# Designing a nanobody against FliW

The target is the flagellar assembly factor FliW from Myxococcia.

Target sequence: MGERIRFESRRVGPIEVEASDVLTFEPLPGFPDRTKFVVVEHAEGSEMAWLVSLDDPDLAFVVTTPWTFFPNYDPPIEREHLASLGIEKKNEVEILTIVTLSGKSIFLNLAAPLLINATTRHGVQVISDDPRFTTRAAIPELRSTSQKTETSEERPVPPAP

Starting nanobody, numbered sequentially along the chain: QVQLVESGGGLVQAGGSLRLSCAASGADSRLFSVTWFRQAPGKEREFVAAVIVEDGDTTYLPSVKGRFTISRDNAKNTVYLQMSSLKPEDTAVYYCGGIWIGRADPEAISFYWGQGTQVTVSS

All structures and effects on binding come from computation, not experiment.

## Candidate 1

As a variant of the starting design, F32H+F111M is a stronger predicted binder. In CDR1, His32 trades phenylalanine's packing against target Leu101 and Lys104 for a hydrogen bond to the Lys104 backbone, while still touching Ile106. In CDR3, Met111 keeps the backbone bonds to target Ser46 and Glu47 but loses Thr68. The new hydrogen bond may outweigh that loss. Both edits carry forward.

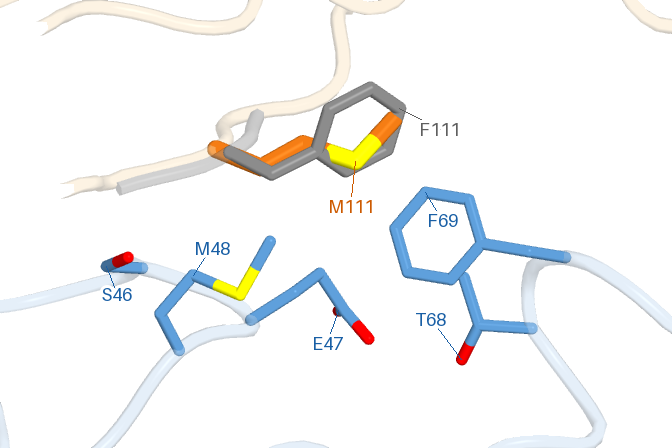
F111M beside target Ser46, Glu47, Met48, Thr68 and Phe69, with the old side chain gray, the new one orange and target residues blue. Here and below, any dashes link polar atoms that lie close in one sampled model; the text goes by what most predictions agree on, which may be fewer bonds.

## Candidate 2

With E54W+D55W, the binder is predicted to bind far less avidly than the best design so far. These CDR2 edits replace acids with bulky rings, removing Glu54's salt bridge to target Lys104. Trp55 rests against that lysine, Trp54 reaches target Pro158, and the pose shifts. Packing seems a poor substitute for charge pairing here.

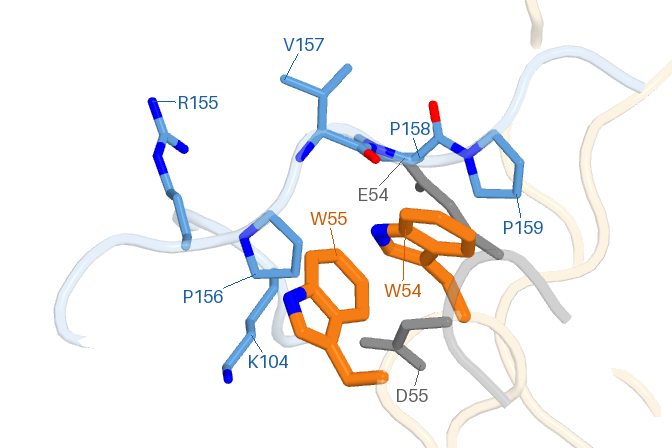
E54W+D55W near target Lys104 and Pro158.

## Candidate 3

V53M+M111F is predicted to be a better binder than the best design so far. The restored Phe111 regains target Thr68 alongside Glu47, Met48 and Phe69, suggesting that a ring fills this largely nonpolar patch better. CDR2 position 53 has no steady target contact before or after, though it could contribute indirectly. Both edits are kept.

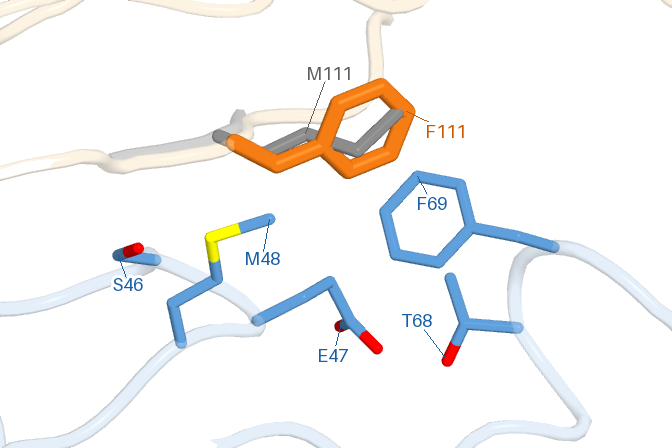
M111F beside target Glu47, Met48, Thr68 and Phe69.

## Candidate 4

A50I+F111Y yields a much weaker predicted binder than the best design so far. In CDR2, Ile50 touches target Pro140 as alanine did, but binder Ser33 and Ile52 lose that proline. Tyr111 adds a hydroxyl and loses target Thr68. Crowding at Pro140 or a poorly accommodated polar group could be responsible.

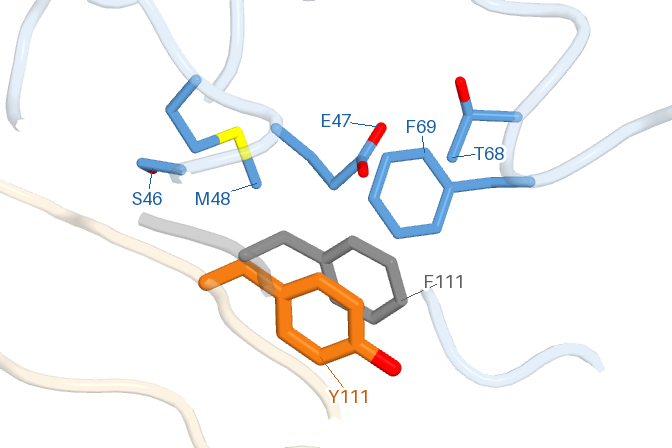
F111Y beside target Glu47, Met48, Thr68 and Phe69.

## Candidate 5

A50W+D105E is expected to bind far less avidly than the best design so far. In CDR3, Glu105 preserves aspartate's salt bridge to target Arg11 and adds contact with target Trp50. Enlarging binder position 50 again separates Ser33 and Ile52 from target Pro140, which suggests there is little spare room.

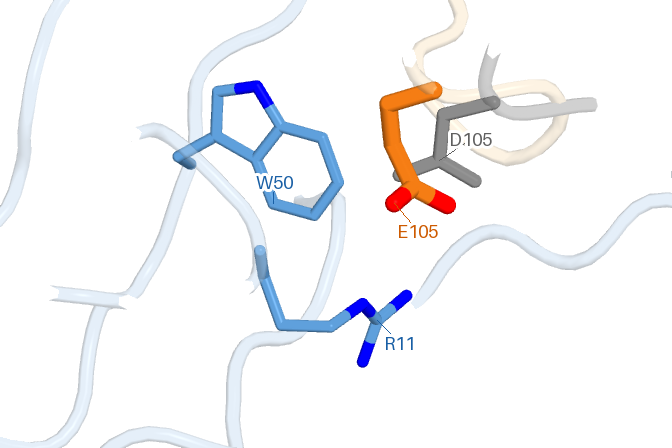
D105E beside target Arg11 and Trp50.

## Candidate 6

S33Q+Y112R is modelled as a poorer binder than the best design so far. Gln33 exchanges packing on target Pro140 for a hydrogen bond to the Ile139 backbone. Arg112 stays against target Gly45 and Ser46 and bonds to the Glu44 backbone. These gains apparently fail to repay the losses, which include binder Glu54's salt bridge.

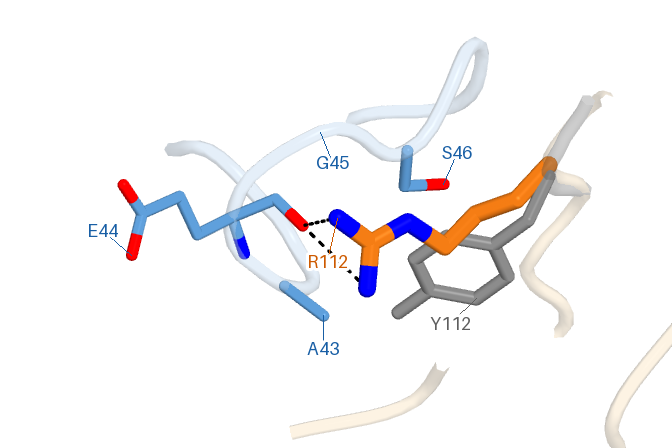
Y112R beside target Glu44, Gly45 and Ser46.

## Candidate 7

F111Q+Y112N makes a much weaker predicted binder than the best design so far. Gln111 still hydrogen-bonds to target Ser46 and Glu47 but gives up Thr68 and Phe69, while Asn112 loses steady contact altogether. Polar amides probably cannot replace the surface that the two rings covered.

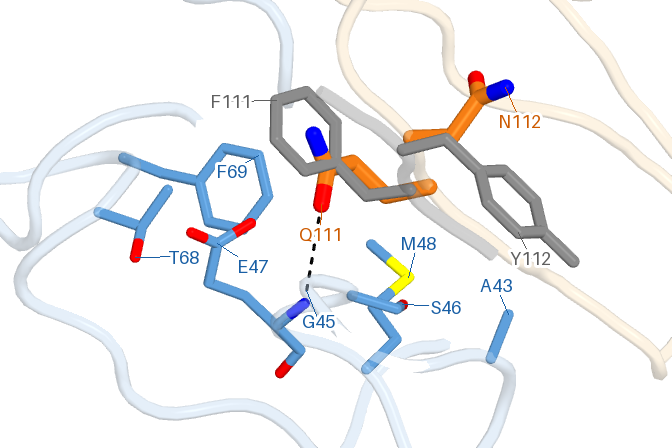
F111Q+Y112N near target Gly45, Ser46, Glu47, Thr68 and Phe69.

## Candidate 8

With I101W+A108M+S110T, the binder is predicted to bind less avidly than the best design so far. In CDR3, Met108 reaches beyond target Trp50 to a patch including Val12, Phe61 and Val62, and Thr110 also touches Trp50. However, Trp101 loses target Ile106, and binder Ile109 loses Val99, Thr100 and Leu101. The added bulk seems to unseat existing hydrophobic packing.

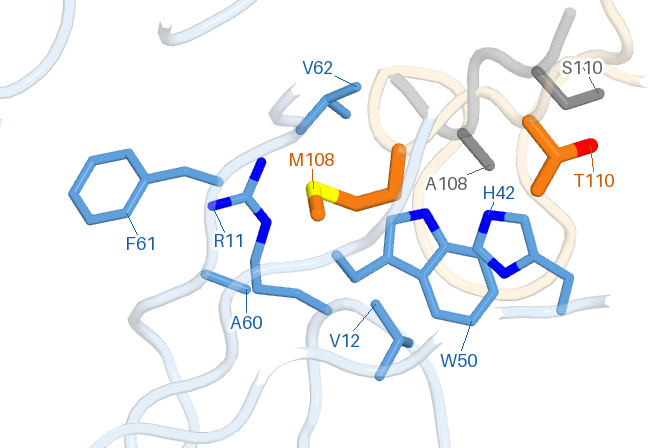
A108M+S110T among target Val12, His42, Trp50, Phe61 and Val62.

## Candidate 9

S33P+F111M is expected to be a far poorer binder than the best design so far. The prediction yields no reliable pose, so new contacts cannot be read. Met111 was tolerated earlier, which casts suspicion on Pro33: it replaces a serine against target Pro140 and could distort the CDR1 backbone.

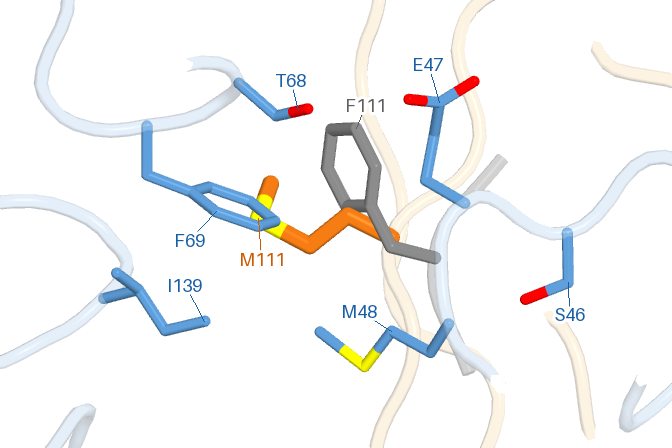
F111M, overlaid on the earlier design's pose, near target Met48, Thr68 and Phe69.

## Candidate 10

As a variant of the best design so far, P106M+S110T is a much weaker predicted binder. Thr110 keeps target His42 and adds Ser46, while Met106, like proline, only grazes target Leu101. Binder Ile109 loses target Met48. These modest changes hardly explain the drop; the proline may help shape CDR3.

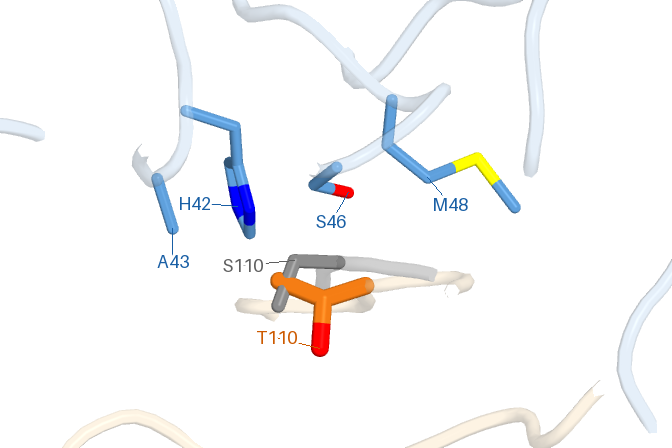
S110T beside target His42, Ser46 and Met48.

## Candidate 11

D105E+F111T is expected to bind far less avidly than the best design so far. No trustworthy placement emerges. Threonine is probably too short to cover target Met48, Thr68 and Phe69 as Phe111 does, although lengthening the acid that faces target Arg11 may also cost something.

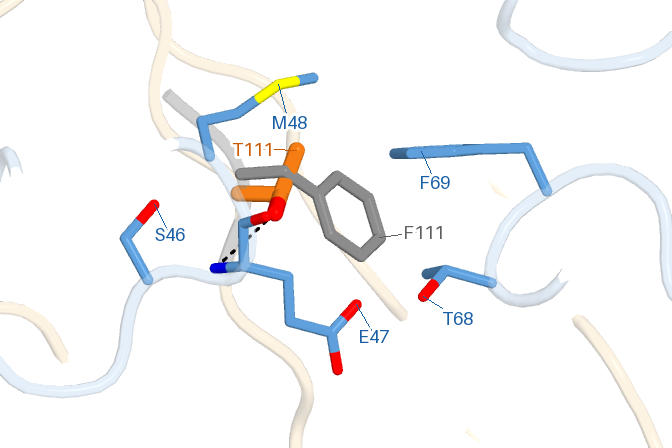
F111T near target Met48, Thr68 and Phe69.

## Candidate 12

E107I+S110R+Y112L is predicted to be a far poorer binder than the best design so far. Ile107 gives up a salt bridge to target Arg11 for packing on Arg11, Trp50 and Val62. Arg110 and Leu112 keep their predecessors' contacts, but binder Ala108 loses target Trp50, and Ile109 loses Val99 and Thr100. Lost charge pairing and a disturbed loop are plausible causes.

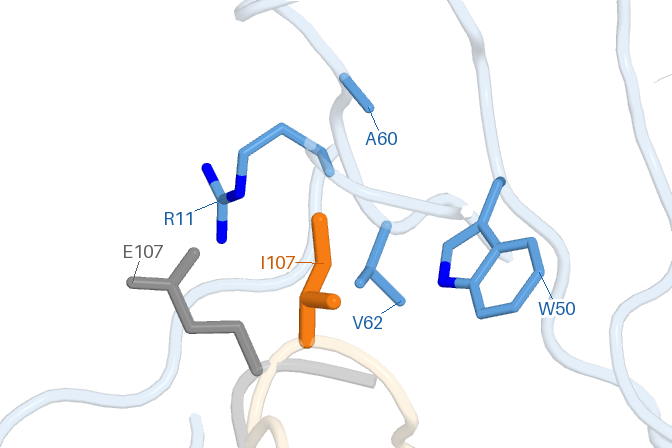
E107I among target Arg11, Trp50 and Val62.

## Candidate 13

A50G+P106A+S110I gives a much weaker predicted binder than the best design so far. Gly50 scarcely reaches target Pro140, while Ala106 still skims Leu101 and Ile110 stays on His42. Binder Glu54 and Asp105 lose their salt bridges. Adding a glycine and removing a proline may loosen the loops that position those charges.

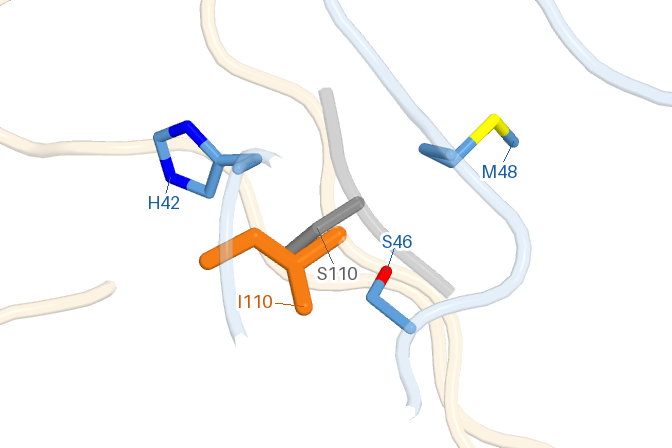
S110I beside target His42, Ser46 and Met48.

## Candidate 14

With S33R+I101L+F111I, the binder is expected to bind far less avidly than the best design so far. The complex cannot be modelled with confidence. The edits put a long, charged side chain where serine met target Pro140, reshape the contact with Leu101 and Ile106, and remove the ring beside Phe69. Any could contribute.

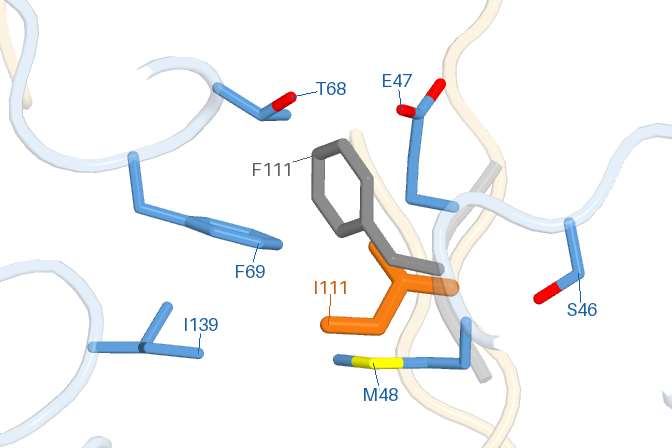
F111I near target Met48, Thr68 and Phe69.

## Candidate 15

T59E+I109W is modelled as a poorer binder than the best design so far. In CDR2, Glu59 stays on target Leu142. Trp109 keeps isoleucine's packing partners and adds target Val62, but the pose shifts, and binder His32 loses its hold on Lys104 and Ile106. The larger ring may fit only by displacing the nanobody.

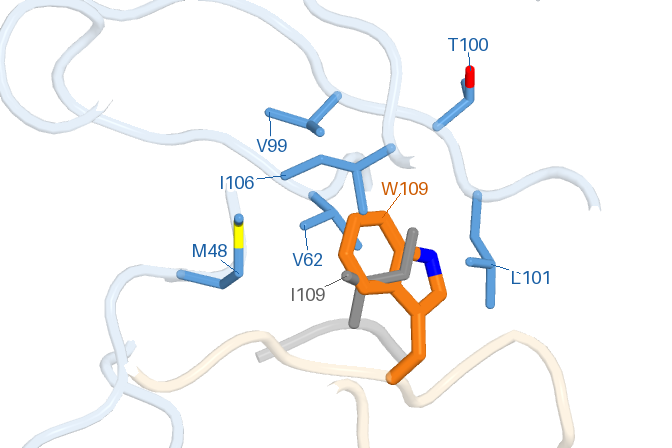
I109W among target Met48, Val62, Val99, Leu101 and Ile106.

## Candidate 16

S33T+T35Y+I101T produces a weaker predicted binder than the best design so far. In CDR1, Tyr35 gains packing and a hydrogen bond at target Ile139, but Thr33 leaves Pro140. The smaller, polar Thr101 loses target Ile106 and only brushes Leu101. The pose shifts and binder His32 loses its hydrogen bond, so the tyrosine's gains seem insufficient.

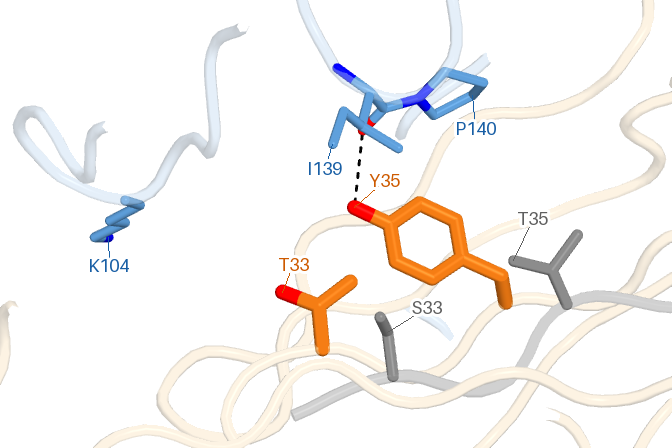
S33T+T35Y near target Lys104, Ile139 and Pro140.

## Candidate 17

With H32Y+R103I+Y112H, the binder is predicted to bind more avidly than the best design so far. Tyr32 retains the bond to target Lys104's backbone and the packing on Ile106. His112 keeps target Ser46 but loses Gly45, and CDR3 position 103 still makes no steady contact. New hydrogen bonds, from binder Ile109's backbone to target His42 and from Trp113 to Glu47, may explain the gain, though no single edit can be credited. All three are kept.

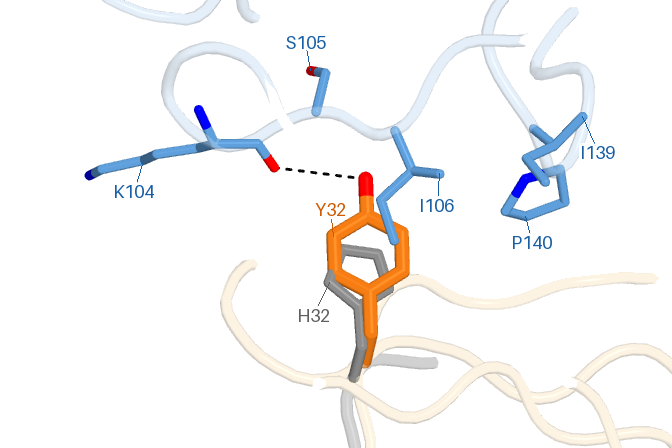
H32Y near target Lys104, Ser105 and Ile106.

## What the predictions favor

Candidate 17 is the best design overall, with a confidently modelled interface and far stronger predicted binding than the start. Its net edits are F32Y+V53M+R103I+Y112H.

Final sequence: QVQLVESGGGLVQAGGSLRLSCAASGADSRLYSVTWFRQAPGKEREFVAAVIMEDGDTTYLPSVKGRFTISRDNAKNTVYLQMSSLKPEDTAVYYCGGIWIGIADPEAISFHWGQGTQVTVSS

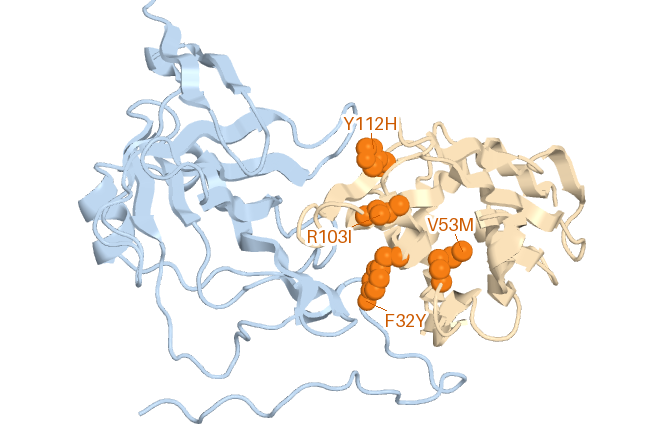
The final complex, with the target pale blue, the binder pale orange and side chains that differ from the start as orange spheres.

CDR3 carries most of the interface. The predictions favor Phe111 against target Met48, Thr68 and Phe69, with its backbone bonded to Ser46 and Glu47. They favor branched hydrophobic residues at binder positions 99, 101 and 109, covering target Val99, Leu101, Ile106 and Ile139, and a ring at 112 beside target Ser46.

Around this core, they favor acids facing the target's positive charges: Asp105 and Glu107 at Arg11, and Glu54 at Lys104. Binder position 32 suits a ring that can also hydrogen-bond. Small residues suit the binder's Ser33 and Ala50 at target Pro140, Ala108 at Trp50 and Ser110 at His42.

Edits were always tested together, so individual preferences remain inferences. Still, the predictions argue against enlarging those small residues, making position 111 polar, replacing Pro106, or trading salt bridges for hydrophobic bulk.